The target is the UPF0297 protein C7438_0584 from Bacillota.

Target sequence: MEPTDQTRTFSWGEGGEADLVRDILTDVYAALEEKGYDPVGQLVGYLLTGEPAYIPRHRQARNLIRKIPRDRLLEFLVRDYLTREVYPRLSPSAGTSSPDEGKGPSAPGERS

Starting binder sequence: SEEAERRRILADMREDTRDPAEIVKEKLPEMSPQEKEALRSMLQGDINFLRKNFPDDELADEIAQEIANILKELL

Co-folded model of the target and the binder:
């Protein structure tokens, strides 16, 4: 009933999406731990397959995880990790300030 | 109220077993090793949970046996 327009939008602002993901995964993780499951294994199984059976109904975790489209959840997690851990290592100066002009990517000796 | 909560837990677990049973029956040849392991680990944990928390409950024993049968199919 609640998410009739799930393909439409939920709050796309970075703060809104991050809060939603945090709240949902916090509750889902807790439910997985209470059942004695490996939370990472179950979440990876869900993300790989889309099969809700990997997430138990305990504490409504299955309903909660389905509130985020799976592809959006995966994109958020990947973006979050890359932004925190990878991007700063690839471009130390760009990570600080460069809204660059979008030069061609294959110009190796170049500076923007 | 505690008794009602325990019955709700068992009912949820029984309902939850239907999904993995259908997955194994229909999708086993297509499942990756990681998918099989995640499902197996979950079902094993369910059996352990039932035996630990409902040791003298006939319904819990029935559910644990249903889960064990699904596990045999995963091999």
């Amino acid at each position: 009933m609640e998410p009739t327009d799930q393909t439409r939008t939920f709050s796309w602002g970075e703060g809104g999406e991050a809060d939603l993901v945090r709240d949902i995964l916090t509750d889902v993780y807790a439910a997985l731990e209470e059942k004695g499951y490996d939370p990472v294994g179950q979440l990876v199984g869900y993300l790989l397959t889309g099969e809700p059976a990997y997430i138990p109904r305990h504490r409504q975790a299955r309903n909660l995880i389905r509130k985020i489209p799976r592809d959006r959840l995966l994109e958020f997690l990947v973006r979050d990790y890359l932004t925190r851990e990878v991007y700063p290592r690839l471009s130390p100066s760009a990570g600080t300030s460069s809204p660059d002009e979008g030069k061609g990517p294959s110009a190796p000796g170049e500076r923007s | 109220s505690e008794e009602a909560e325990r019955r709700r837990i068992l009912a949820d677990m029984r309902e939850d077993t239907r999904d993995p049973a259908e997955i194994v029956k229909e999708k086993l040849p297509e499942m990756s090793p990681q998918e099989k392991e995640a499902l197996r680990s979950m079902l094993q944990g369910d059996i352990n949970f039932l035996r630990k928390n409902f040791p003298d409950d006939e319904l819990a024993d029935e559910i644990a046996q249903e889960i064990a049968n699904i596990l045999k199919e995963l091999l």

All structures and outcomes here were computed with a structure prediction model, and none has been tested in the lab.

## Mutant 1: G45A

The G45A mutant scored far above the starting design. The model had been unable to place the starting binder reliably on the target, but with alanine at this position in the binder's second helix it found a pose, with Ala45 resting against target Tyr37. Alanine favors a helix more than glycine does and adds a small nonpolar surface, so it may have both steadied the helix and supplied a contact. G45A became the template, the design on which further substitutions were made and against which they were compared.

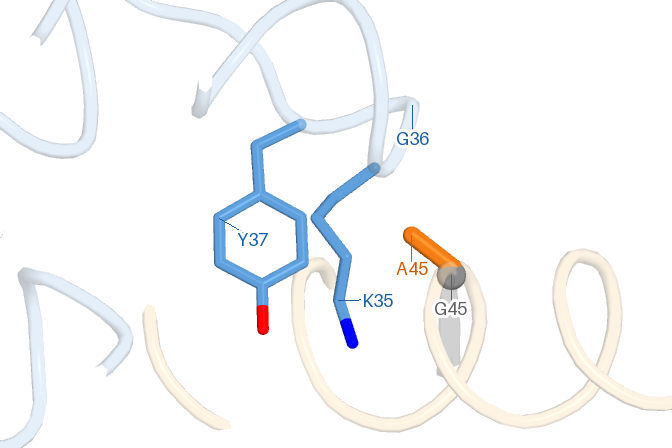
G45A near target Lys35, Gly36 and Tyr37, with the old side chain in gray, the new one in orange and target residues in blue. The close-ups each come from a single predicted structure, whose polar contacts are dashed; the discussion ignores those that don't recur across predictions.

## Mutant 2: D19S

With D19S, predicted affinity fell sharply. In the template, Asp19 on the binder's first helix lay against target Ala53 and formed salt bridges with target Arg57 and Arg62. Serine is shorter and uncharged, and the mutant had no dependable pose, which suggested that pairing with these arginines helped to anchor the binder. Asp19 was kept.

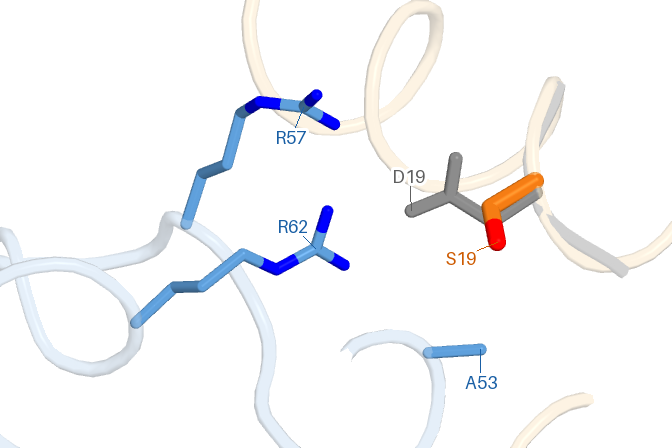
D19S laid onto the template's pose, with target Ala53, Arg57 and Arg62.

## Mutant 3: D16W

D16W underperformed the template in silico by a wide margin. Binder Asp16 had touched target Pro56 and Arg57, hydrogen-bonded to the Arg57 backbone and made salt bridges with Arg57 and Arg62. Tryptophan retained only the packing against Arg57. Binder Met13 also lost touch with target Lys35, as did binder Asp19 with target Ala53. A large neutral ring was apparently a poor replacement for a compact carboxylate, and the template stayed as it was.

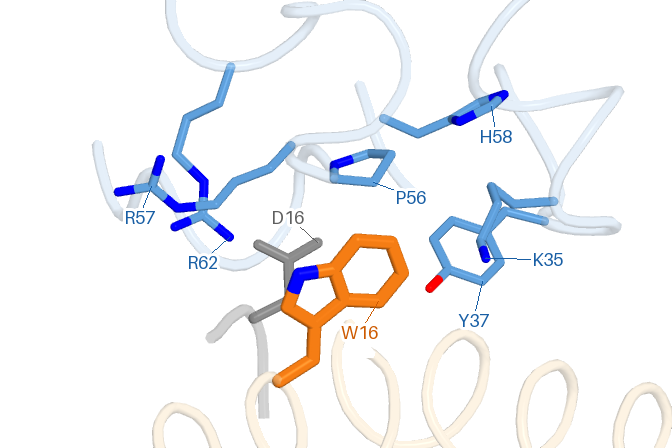
D16W with nearby target residues, including Pro56, Arg57 and Arg62.

## Mutant 4: A45N

A45N was predicted to be very harmful. Binder Asn45 still met target Tyr37, as alanine had, so the contacts alone did not explain the drop. Asparagine is more polar and, like glycine, less suited to a helix, which would fit alanine's advantage over both. Ala45 remained in place.

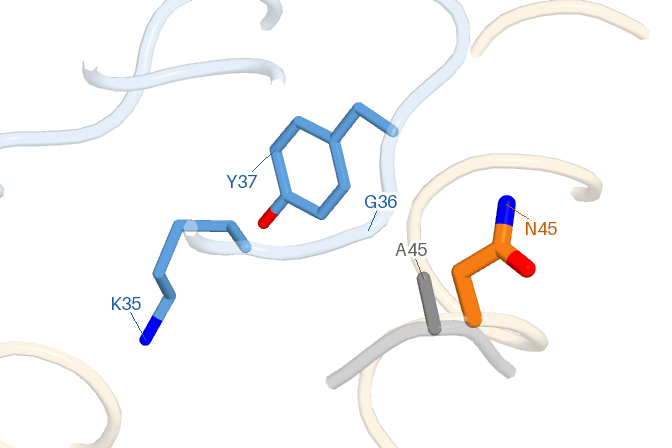
A45N beside target Lys35, Gly36 and Tyr37.

## Mutant 5: D46T

The D46T mutant scored far below the template. Asp46, on the binder's second helix, had formed a salt bridge with target Lys35 while both packing against and hydrogen-bonding to target Tyr37. With threonine there, the model no longer settled on a binding mode. Threonine can hydrogen-bond, but it lacks the charge and its branched side chain is less comfortable in a helix, and either difference could have mattered. The substitution was dropped.

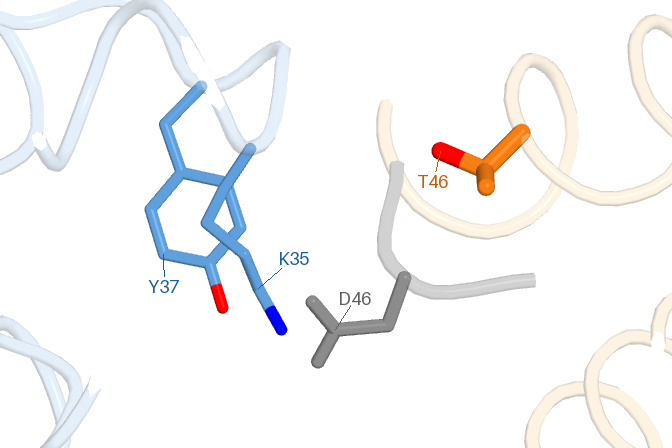
D46T superimposed on the template's pose, with target Lys35 and Tyr37.

## Mutant 6: F49M

F49M was expected to reduce affinity greatly. Phe49, also on the binder's second helix, had rested against target Lys35, whereas the methionine mutant could not be placed with confidence. A flat aromatic ring offers a broad surface to the hydrocarbon part of a lysine, and a flexible methionine may have been unable to match it. The template was unchanged.

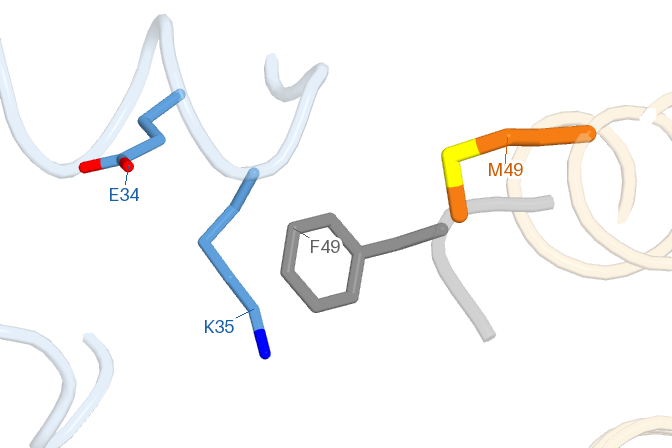
F49M laid onto the template's pose, near target Glu34 and Lys35.

## Mutant 7: F49V

Predicted affinity fell steeply with F49V. As with methionine, replacing the binder ring that lay against target Lys35 left the complex without a reliable pose. Valine is short and branched, so it probably could not cover the same surface. Taken together, the two mutants suggested that being hydrophobic was not enough at this position, and valine was discarded too.

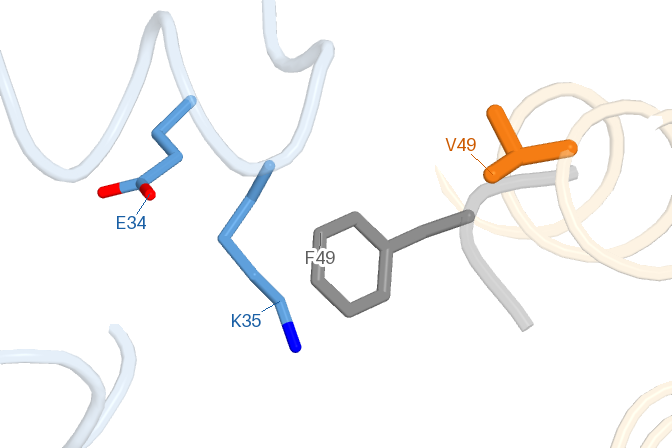
F49V overlaid on the template's pose, near target Glu34 and Lys35.

## Mutant 8: F49Y

The F49Y mutant clearly outperformed the template in silico. Binder Tyr49 preserved the packing against target Lys35, and new contacts appeared elsewhere, between binder Asp12 and target Arg57 and between binder Ala45 and target Gly36. Tyrosine keeps the aromatic ring that methionine and valine lacked. Its hydroxyl made no identified hydrogen bond to the target, so the gain may have come from a subtle change in how the binder sat. F49Y joined G45A in the template.

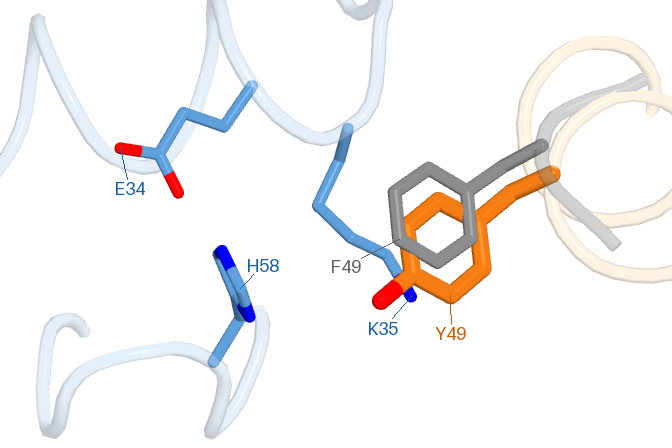
F49Y with target Glu34, Lys35 and His58.

## Mutant 9: E35K

E35K was predicted to do substantial harm. Binder Glu35, in the second helix, had touched target Thr49, and the lysine replacing it did the same. No salt bridge with the target was lost at this position, leaving the result unexplained by the contacts. Reversing the charge may have disturbed the binder itself or the wider electrostatics of the pair. Glu35 was retained.

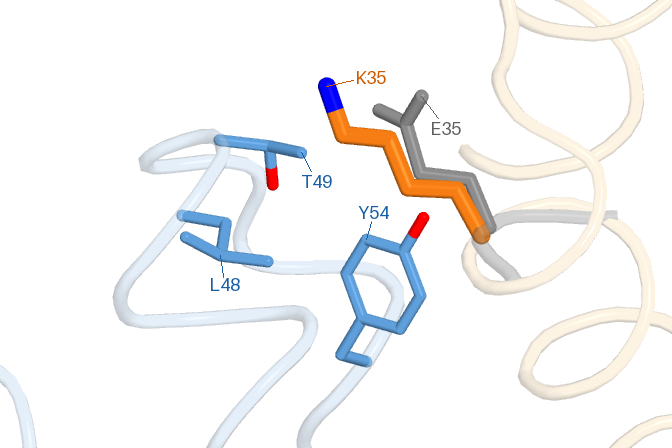
E35K with target Leu48, Thr49 and Tyr54, the old binder laid onto the mutant's pose.

## Mutant 10: D16W

D16W, this time made in the template containing Tyr49, scored far below that template. Tryptophan again lay against target Arg57 but gave up the aspartate's hydrogen bond to the Arg57 backbone and its salt bridges with Arg57 and Arg62. Binder Asp19 picked up a salt bridge with Arg57, and binder Glu35 a backbone hydrogen bond with target Tyr54. Meanwhile, binder Asp12, Asp19 and Ala45 lost their contacts with target Arg57, Ala53 and Gly36, respectively. The same result in two backgrounds strengthened the case for Asp16, which stayed.

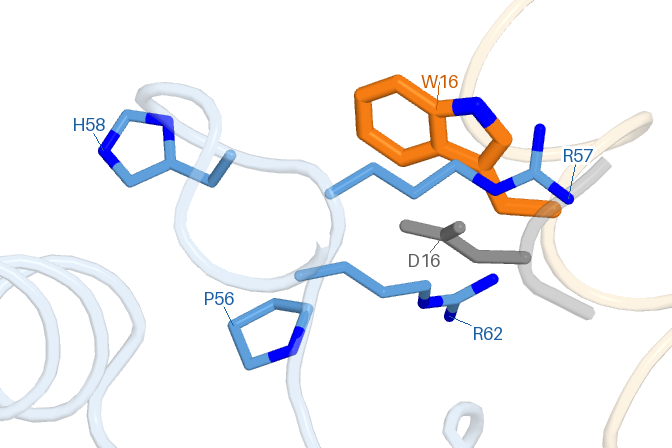
D16W in the Tyr49 template, with target Pro56, Arg57, His58 and Arg62.

## Mutant 11: M42K

With M42K, predicted affinity dropped a long way. Met42, in the binder's second helix, had nestled against target Tyr37, Gln42 and Tyr54. Lysine still reached both tyrosines but traded Gln42 for Ala53. Although binder Glu35 gained a backbone hydrogen bond with target Tyr54, binder Leu39 lost contact with that tyrosine, and binder Asp12 and Ala45 parted from target Arg57 and Gly36. Putting a charge into this largely nonpolar patch, with no acidic partner, was the likely cost. The template kept its methionine.

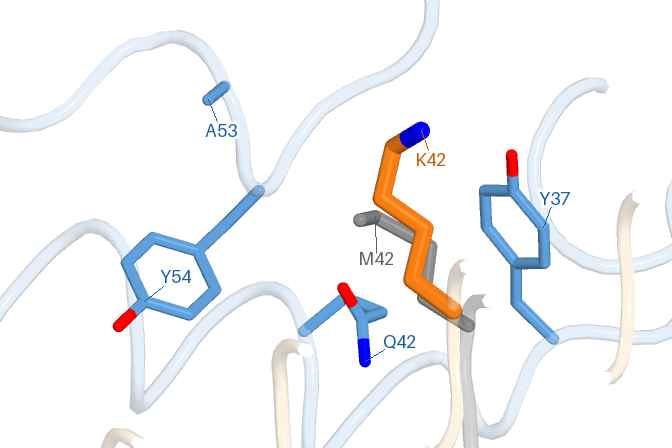
M42K among target Tyr37, Gln42, Ala53 and Tyr54.

## Mutant 12: P20T

P20T was expected to enhance affinity by a clear margin. At this position in the binder's first helix, proline and threonine alike only grazed target Ala53. The difference showed next door, where binder Asp19 gave up its contact with Ala53 and gained a salt bridge with target Arg57. Removing proline's rigid ring may have let the backbone present Asp19 more favorably, although the same exchange had not rescued D16W. P20T was carried forward.

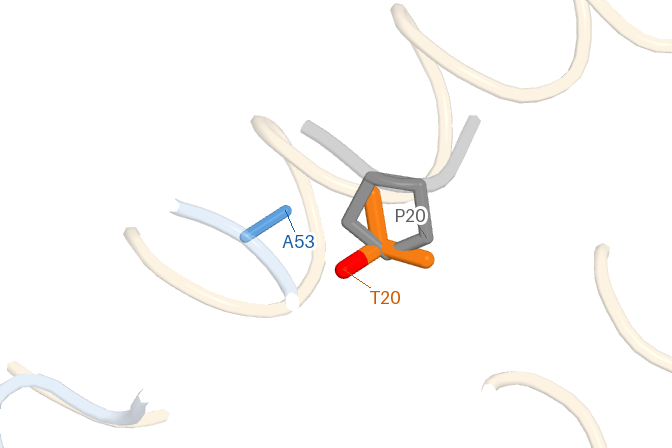
P20T next to target Ala53.

## Mutant 13: I23L and I67V

The double mutant carrying I23L and I67V scored plainly above the template. Leu23, in the binder's first helix, lay against target Glu51 just as isoleucine had. Position 67, in the binder's third helix, had no lasting contact with the target as either isoleucine or valine. The contacts therefore offered no explanation, though these conservative changes may have adjusted the binder's own packing. Neither was tried alone, so neither could be given the credit, and both entered the template.

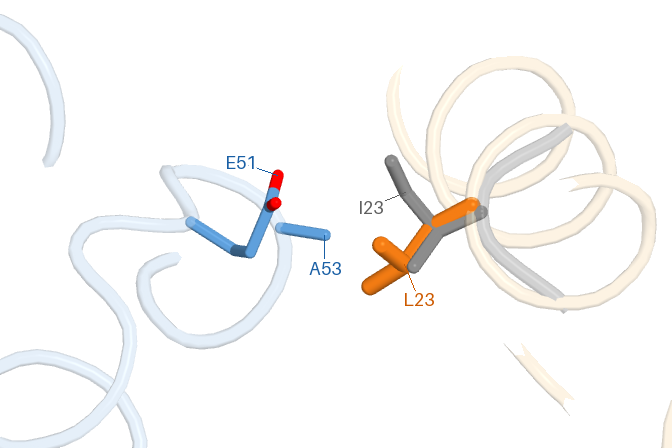
I23L with target Glu51 and Ala53.

## Mutant 14: E5K

E5K left predicted affinity essentially unchanged. Position 5 sat near the start of the binder's first helix, and neither glutamate nor lysine engaged the target consistently. The same charge reversal had been costly at binder position 35, which did touch the target, so distance from the interface probably explained the tolerance here. E5K was not adopted.

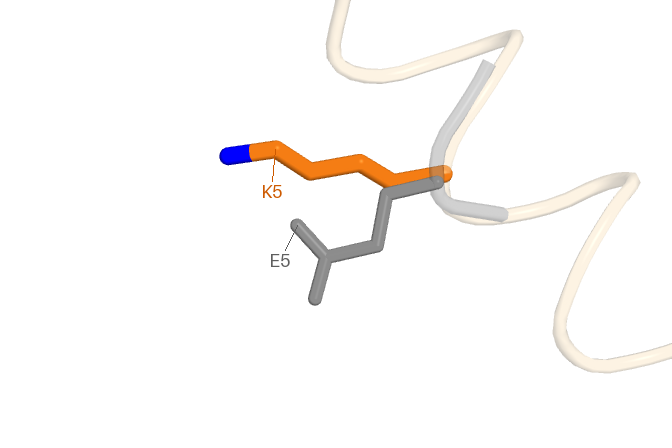
E5K, with no target residue close enough to be drawn.

## Mutant 15: T20I and A38S

Together, T20I and A38S were predicted to be harmless but no real help. Binder Ile20 merely brushed target Ala53, as threonine had. In the binder's second helix, Ser38 kept alanine's contact with target Tyr54 and added a hydrogen bond to the backbone of target Gly41, while binder Met42 gained a contact with target Pro56. A new hydrogen bond need not pay off, since a hydroxyl must give up water to form it, and the two substitutions might also have offset each other. Neither was kept.

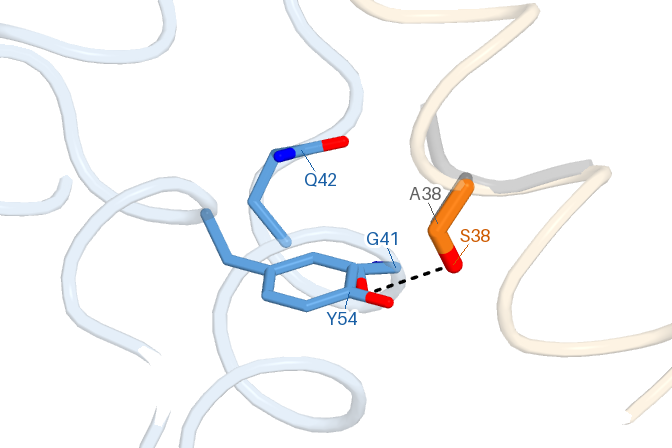
A38S with target Gly41, Gln42 and Tyr54.

## Mutant 16: D12Q

The D12Q mutant scored about level with the template. Glutamine at this position in the binder's first helix rested against target Arg57, as aspartate had, and nearby binder Glu15 switched from simple packing to a salt bridge with that arginine. Unlike Asp16 and Asp19, Asp12 had made no salt bridge with the target, which may be why its charge was dispensable. The template kept Asp12.

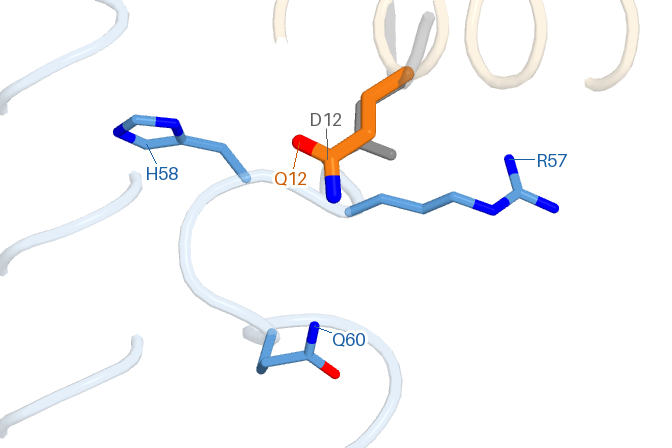
D12Q near target Arg57, His58 and Gln60.

## Mutant 17: E73K

In silico, E73K performed much like the template. Position 73 lay near the end of the binder's third helix and had no persistent contact with the target before or after the substitution, so the reversed charge presumably had little to disturb. It was not carried forward.

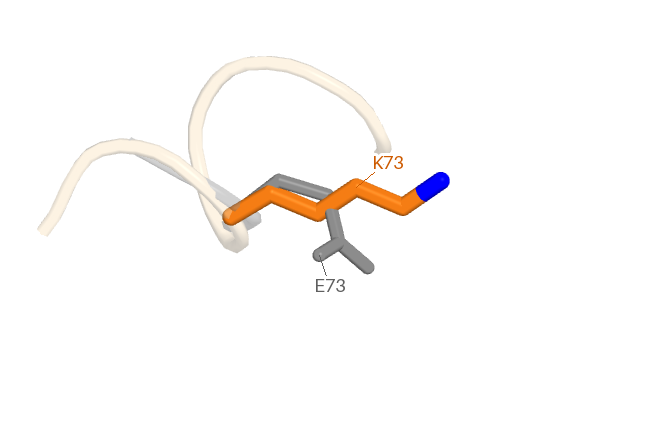
E73K, with no target residue near enough to be shown.

## What the target wants

The best design overall was mutant 13, carrying P20T, I23L, G45A, F49Y and I67V. It scored far above the starting design, and its interface was predicted with confidence.

Final binder sequence: SEEAERRRILADMREDTRDTAELVKEKLPEMSPQEKEALRSMLQADINYLRKNFPDDELADEIAQEVANILKELL

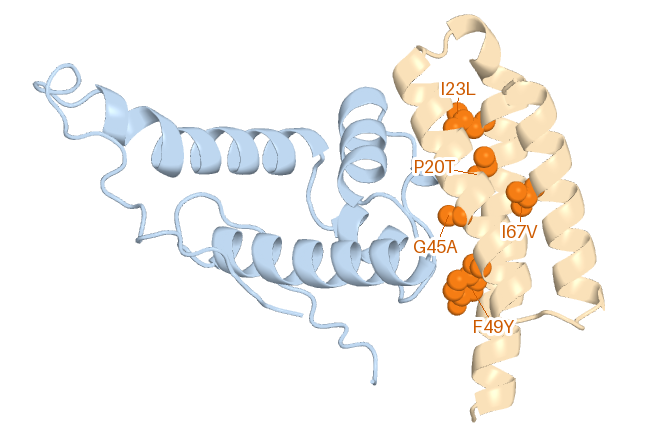
The final complex, with the target in pale blue, the binder in pale orange and the side chains that differ from the start as orange spheres.

On the binder's first helix, the predictions favored aspartates at positions 16 and 19, paired with target Arg57 and Arg62, with Asp16 also bonded to the Arg57 backbone. Binder Asp12 and Glu15 flanked Arg57, Met13 met target Lys35, and Leu23 and Lys27 engaged target Glu51 through packing and a salt bridge, respectively. At binder position 20, threonine was preferred to proline.

On the second helix, they favored mostly nonpolar side chains facing the target's tyrosines: Ala38 and Leu39 against Tyr54, Met42 against both Tyr37 and Tyr54, and a small, helix-friendly alanine at position 45 against Gly36 and Tyr37. Binder Asp46 supplied a hydrogen bond to Tyr37, and Glu35 rested on target Thr49. Position 49 called for an aromatic ring against target Lys35, with tyrosine ahead of phenylalanine.

The predictions argued against giving up the binder's aspartates at 16, 19 or 46, placing lysine at 35 or 42, using glycine or asparagine at 45, or removing the ring at 49. Charge changes at binder positions 5, 12 and 73 were tolerated but brought no predicted gain.